Mutating a minibinder against a phage tail tube protein

The surface this binder covers on a phage tail tube protein is the edge of a beta sheet and the hydrophobic patch beside it, bordered by charged and polar side chains. The 63-residue minibinder pairs its second strand with that edge and lays a long helix across the patch.

The target sequence is: MSFKAVMQLDGEEINVLDCQFSFAQGIDHNGKPASRPTGGQITVTLESDGSTDLFEWMISNTKTKSGSIVFYRRDALSKLKELKFSDAYCVNYEERFQASGDHPMQVQITISAKEVKLNSSSFQNPWPV

The starting binder is: SPVSAVLTPNGGGRRRLTFSMRRPPETEEEEGEEEREEEERRVERDFERDFDRAADFLDEINQ

Structure prediction before any mutation:
Amino acid sequence: MSFKAVMQLDGEEINVLDCQFSFAQGIDHNGKPASRPTGGQITVTLESDGSTDLFEWMISNTKTKSGSIVFYRRDALSKLKELKFSDAYCVNYEERFQASGDHPMQVQITISAKEVKLNSSSFQNPWPV
Amino acid sequence: SPVSAVLTPNGGGRRRLTFSMRRPPETEEEEGEEEREEEERRVERDFERDFDRAADFLDEINQ
């Protein structure tokens, strides 16, 4: 069994092949916090179904979407964890074609969300409403 | 490992946690089904642990 992960977006489920996110904070030479925390960007590699919706999301300066990335248990039927994002812009879009392998058509996007939730924890960018 | 939560050292005046998950490629190992199931259990536990580490880091930096 492979890891099953899907992005839930606009009522659709999109197969996730790769996911990465980070949180960071500047510190001074004494090791104390020196800046506001940064985060809210998620980079995912998705299995493409030929739709242009993700490209149209990326080229829009104003369109935001909310959704989640659900990671399943090894039975592929029950949720293990869920990464939720709200009011996210798509800020990077890259198509890939791989002639060999299980997933020849792939799209990698980077989204930048107003809010990201993991478990009971959340990160929120201080963007104007 | 297909899952990691890596805390980057404080070089350059920052602390950072990066969580990553990569679906493993198809591999053989058709023999030893018990070993395969144990490995899948182990990977699942590692994922849950690493995801929880990312959430804990987020709580820490939000204080």
């Amino acid at each position: 069994m492979s890891f099953k992960a899907v992005m839930q977006l606009d009522g659709e489920e999109i197969n996730v092949l790769d996911c990465q996110f980070s949180f960071a904070q500047g510190i001074d030479h004494n090791g104390k916090p020196a800046s506001r925390p940064t985060g809210g960007q998620i980079t995912v590699t998705l299995e493409s179904d030929g739709s242009t919706d993700l490209f149209e999301w990326m080229i829009s300066n104003t369109k935001t979407k909310s959704g989640s990335i659900v990671f399943y248990r090894r039975d592929a039927l029950s949720k293990l964890k869920e990464l939720k994002f709200s009011d996210a812009y798509c800020v990077n879009y890259e198509e890939r074609f791989q002639a060999s392998g299980d997933h020849p058509m792939q799209v990698q996007i980077t989204i930048s969300a107003k809010e990201v939730k993991l478990n009971s924890s959340s990160f929120q960018n201080p963007w104007p409403v | 490992s297909p899952v990691s939560a890596v805390l980057t050292p404080n070089g350059g005046g920052r602390r950072r946690l990066t969580f990553s998950m990569r679906r493993p490629p198809e591999t053989e190992e058709e023999e030893g089904e018990e070993e395969r199931e144990e490995e899948e259990r182990r990977v699942e536990r590692d994922f849950e642990r690493d995801f929880d580490r990312a959430a804990d880091f987020l709580d820490e930096i939000n204080q």

All structures and changes in binding described here come from computer prediction, with nothing measured at the bench. Each mutant is built on the best design so far and compared with it, and mutations always refer to the binder.

The first mutant is E40M, which replaces a helix glutamate lying against the target's M1 and R74. Predicted affinity stays about level. Methionine keeps the same neighbors, and binder E44 gains salt bridges to target R73 and R74, apparently to little effect. The starting design stays.

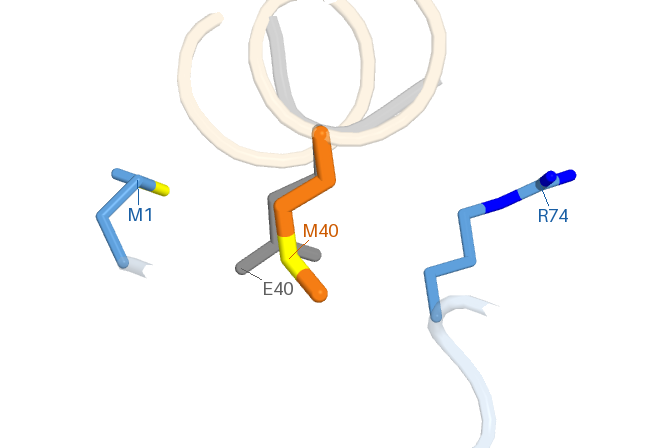
E40M, with the old side chain in gray, the new one in orange, and target M1 and R74 in blue. Here and below, any dashes link polar atoms that lie close in one sampled model; the description keeps to bonds found in a majority of the models.

In P24W+N62M, the original loop proline grazes target S2 and F3, while the helix asparagine hydrogen-bonds to the backbone of target S122. The pair is computed to be neutral and is not kept. Tryptophan only brushes S2, and methionine trades the hydrogen bond for contact with target P37 and F123, perhaps an even exchange.

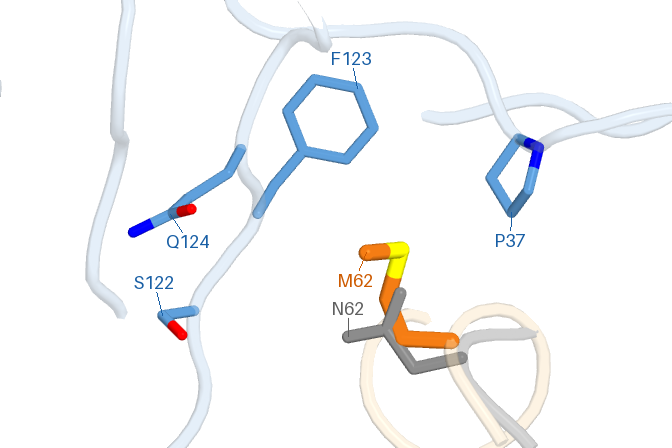
N62M beside target P37, S122, F123 and Q124.

L17P+F47V changes a strand leucine whose backbone pairs with target F23, and a helix phenylalanine set among target F3, F71, L80 and K81. The combination is predicted to be tolerated, with no gain to carry forward. Proline retains a backbone hydrogen bond to F23 and also rests against it, while valine loses only K81. The largely preserved contacts may explain the tolerance.

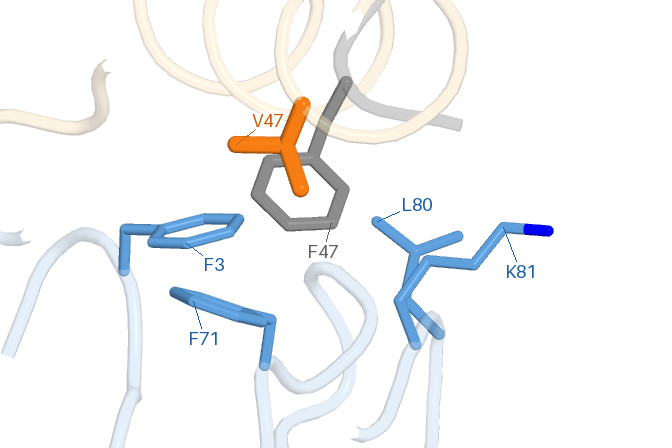
F47V among target F3, F71, L80 and K81.

F57V alters a helix phenylalanine that leans on target F23. Predicted affinity falls sharply, and the mutant is dropped. Valine makes no lasting contact with the target, and binder A54 loses touch with target F21. The short, branched side chain probably cannot span the gap that the ring fills, and it is also less suited to a helix.

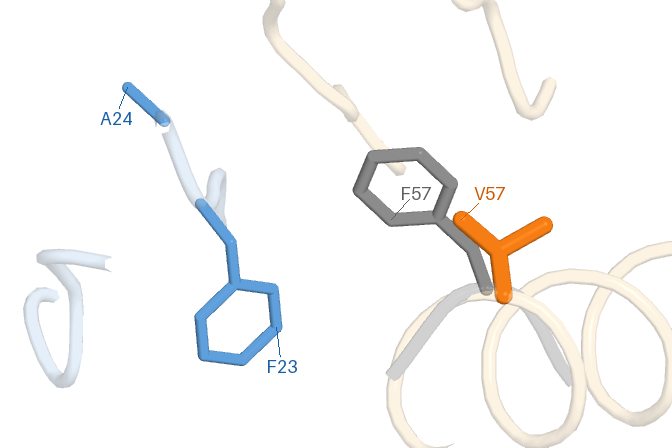
F57V near target F23 and A24.

F47L returns to the phenylalanine surrounded by target F3, F71, L80 and K81. This mutant is expected to be a stronger binder and becomes the best design so far. Leucine keeps the hydrophobic partners and lets go of K81. On the binder's strand, S20 gains a hydrogen bond to target Q20 and R22 a salt bridge to target D18. The pocket seems not to need a ring, and leucine may let the strand settle better.

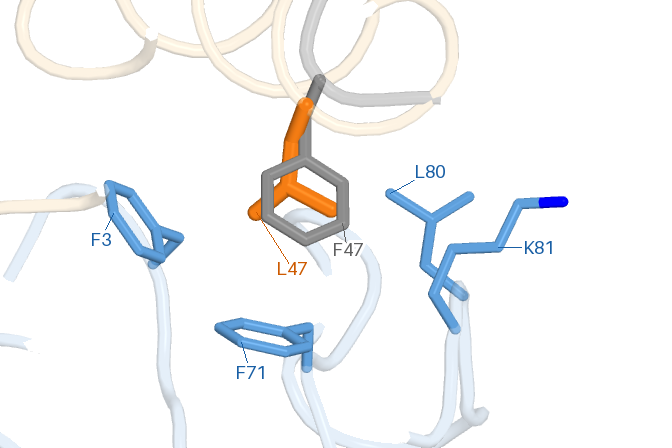
F47L with target F3, F71, L80 and K81.

V43T+D52T puts threonine at two helix positions, where valine touches target F3 and aspartate forms a salt bridge with target K81 and a hydrogen bond with target N119. Predicted affinity hardly moves, so neither is kept. The F3 and N119 contacts survive while the salt bridge goes, suggesting that this charge pair is dispensable.

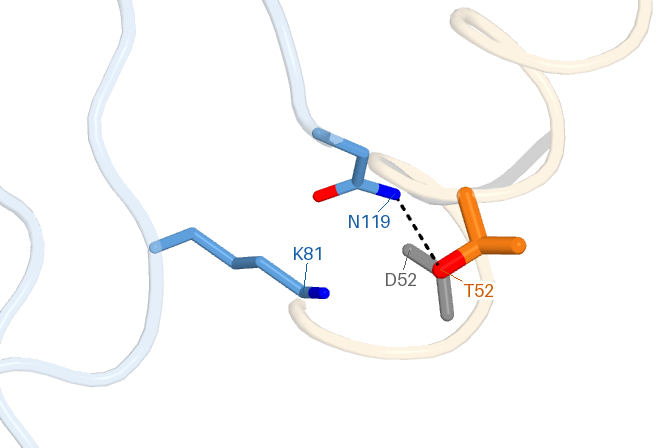
D52T next to target K81 and N119.

F51Y adds a hydroxyl to a helix ring nestled among target F71, K81, E82, L83, L118 and N119. The change is computed to make little difference, and phenylalanine stays. Tyrosine occupies the same pocket and hydrogen-bonds to the backbone of E82, which may just repay the cost of taking its hydroxyl out of water.

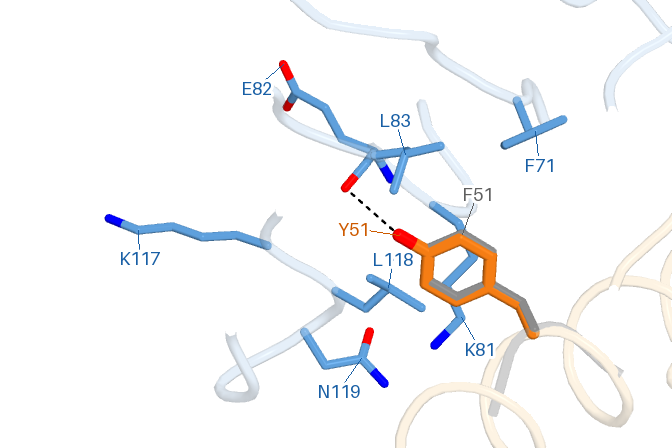
F51Y among target F71, K81, E82, L83, K117, L118 and N119.

E37D shortens a helix glutamate that only skims target R74. The mutant is expected to bind about as well as before and is set aside. Aspartate forms a salt bridge with R74, but the bridge from binder R22 to target D18 is among the contacts lost, so the effects may cancel.

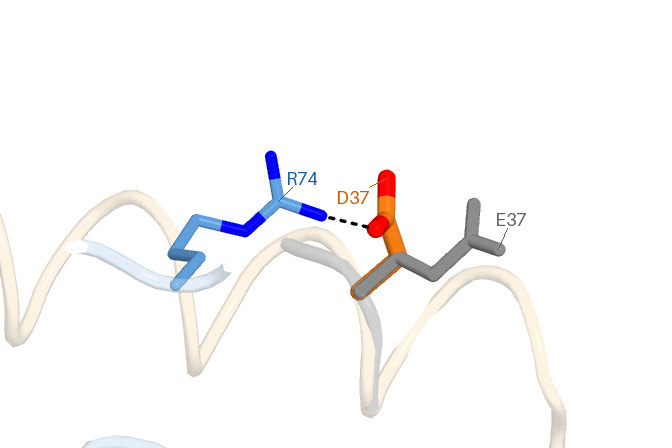
E37D beside target R74.

E30G+E40M changes a loop glutamate with no regular partner on the target, along with the helix glutamate that now touches target S2 and forms a salt bridge with target R74. Predicted affinity rises, and both mutations join F47L in the best design so far. Methionine lies against target M1, S2 and R74, while glycine stays clear of the interface. Better packing or a more flexible loop could be responsible. However, E40M alone was neutral in the starting design and E30G is not tested alone, so neither can take the credit.

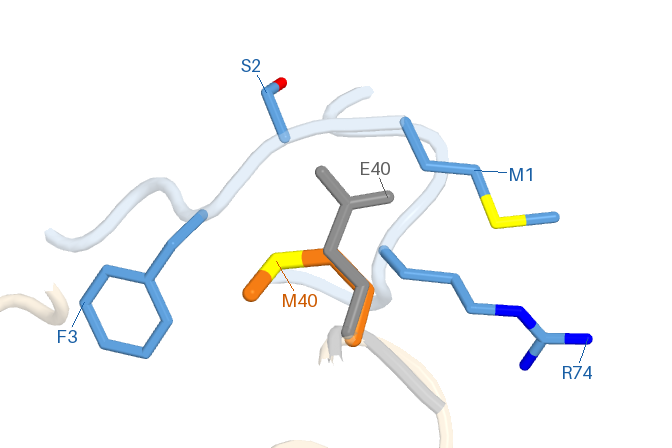
E40M with target M1, S2, F3 and R74.

G32S gives a side chain to a loop glycine that sits off the interface. Predicted affinity is essentially unchanged, and glycine stays. Serine finds no partner on the target either, which probably explains the indifference.

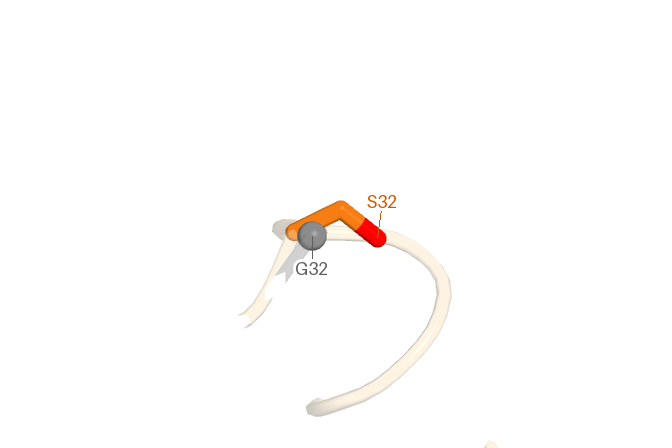
G32S, with no target residue close enough to draw.

N10L replaces an asparagine in the binder's first strand that touched target I27 at the start but now has no consistent contact. The mutation is predicted to be advantageous and is carried forward. Leucine itself only brushes target A24 and Q25. Nearby, binder R14 comes to rest on target I27 and binder I61 on target F23, while binder G13 loses its backbone hydrogen bond to I27. Any benefit is probably indirect, through a shift in how this end of the binder sits.

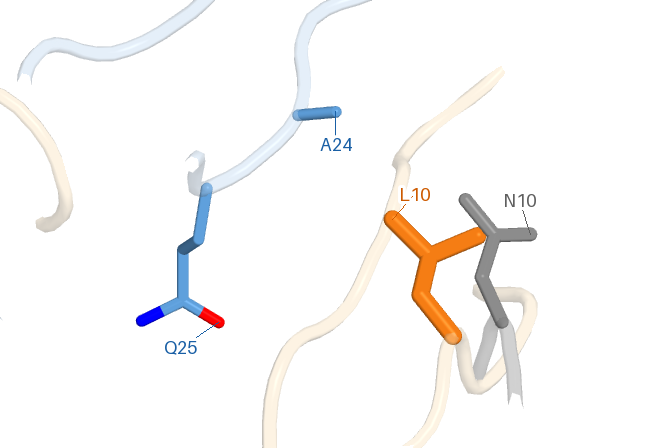
N10L near target A24 and Q25.

G32S comes up again, now on the design carrying N10L, where the loop glycine is still away from the target. It is again computed to be neutral and is left out. No contacts change, consistent with a position that has little bearing on the interface.

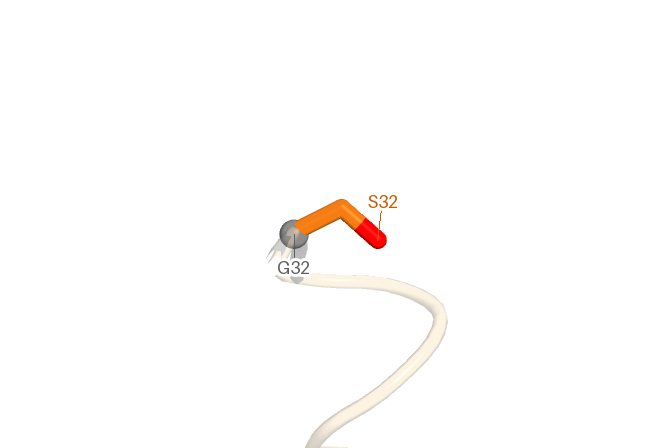
G32S, again with no target residue near enough to show.

F19P changes a residue in the middle of the pairing strand, where phenylalanine both touches target F21 and hydrogen-bonds to it backbone to backbone. The result is expected to be a much weaker binder and is discarded. Proline retains both kinds of contact in the model, so these do not explain the drop. Its missing amide hydrogen and smaller side chain could undermine the strand or the binder's core, although proline was tolerated at position 17 alongside F47V.

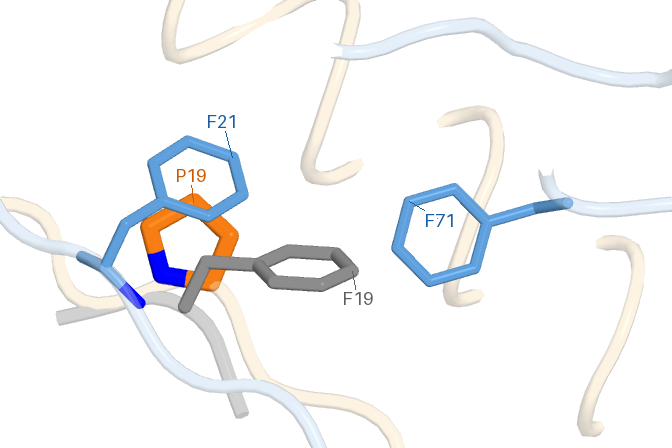
F19P beside target F21 and F71.

G13E+R16W replaces a loop glycine in glancing contact with target Q25 and a strand arginine lying across target S22 and A24. Predicted affinity is lower, and the pair is not kept. Glutamate makes a backbone hydrogen bond with target I27, tryptophan touches only A24, and binder R14 no longer lies against Q25 and I27. The fit at this end of the strand may be disturbed, but either mutation could be the cause.

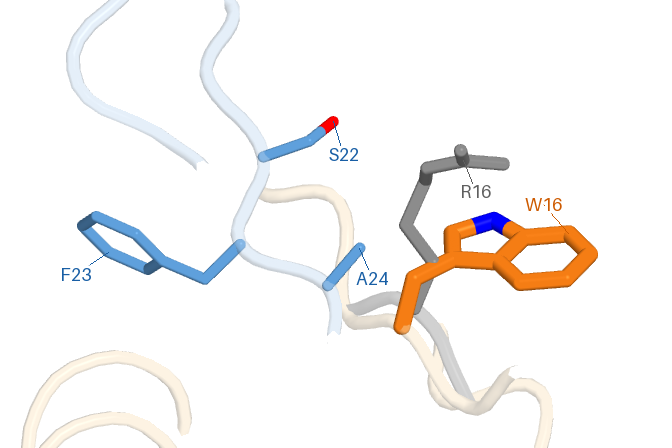
R16W with target S22, F23 and A24.

R16W+I61Y combines the same arginine replacement with a change to a helix isoleucine that contacts target F23, A24, Q25 and P37. This pair is predicted to be severely damaging and is dropped. Tryptophan keeps S22 and A24 as neighbors and hydrogen-bonds to the serine. Tyrosine leaves the sheet edge for the target stretch from P33 to P37. That displacement is a plausible cause, though without single mutants the blame cannot be divided.

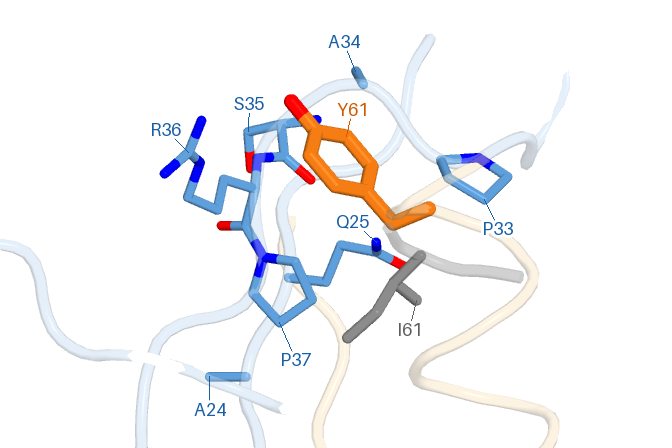
I61Y with target A24, Q25, P33, A34, S35, R36 and P37.

L58I moves the branch point of a helix leucine that meets target F23, S121, S122 and F123. Predicted affinity holds steady, and leucine stays. Isoleucine keeps those partners and adds target L118, while binder I61 shifts from target F23 and A24 toward F123. The site appears to accept either hydrophobic shape.

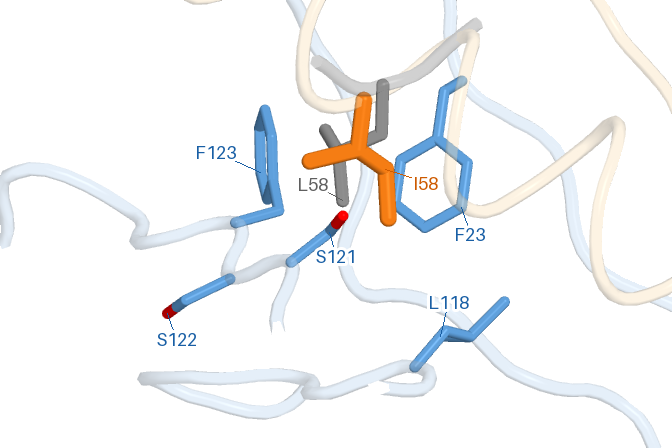
L58I among target F23, L118, S121, S122 and F123.

The best design overall is N10L+E30G+E40M+F47L, with a predicted affinity far above that of the start and a confidently modelled interface. Its sequence is: SPVSAVLTPLGGGRRRLTFSMRRPPETEEGEGEEEREEEMRRVERDLERDFDRAADFLDEINQ

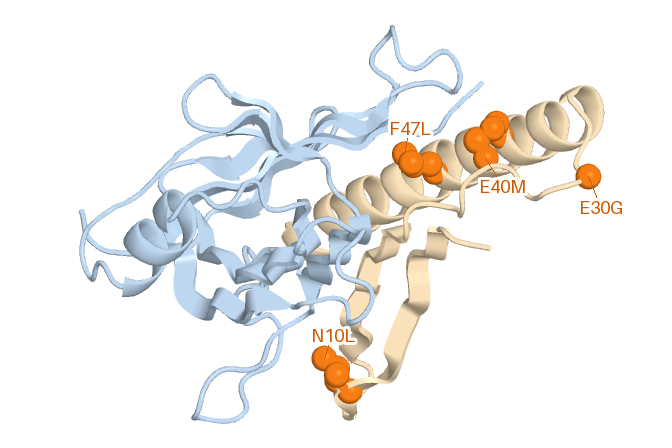
The final complex, with the target in pale blue, the binder in pale orange, and side chains that differ from the start as orange spheres.

Against this target, the predictions favor a binder that extends the sheet and covers the hydrophobic patch beside it. Binder residues 15, 17, 19, 21 and 23 pair through their backbones with target Q25, F23, F21, C19 and L17. On the helix, the favored side chains are leucine at 47 against target F3, F71 and L80, an aromatic ring at 51, phenylalanine at 57 to reach target F23, and leucine or isoleucine at 58. Isoleucine at 61 covers the end of the sheet edge.

Around the rim, the predictions favor leucine at binder position 10, and methionine at 40 together with glycine at 30. Binder E44 and D52 face the target's positive charges, although adding a salt bridge at 37 or removing the one at 52 changes predicted affinity little. The changes to avoid are proline at 19, shrinking 57 to valine, and tryptophan at 16 combined with either glutamate at 13 or tyrosine at 61.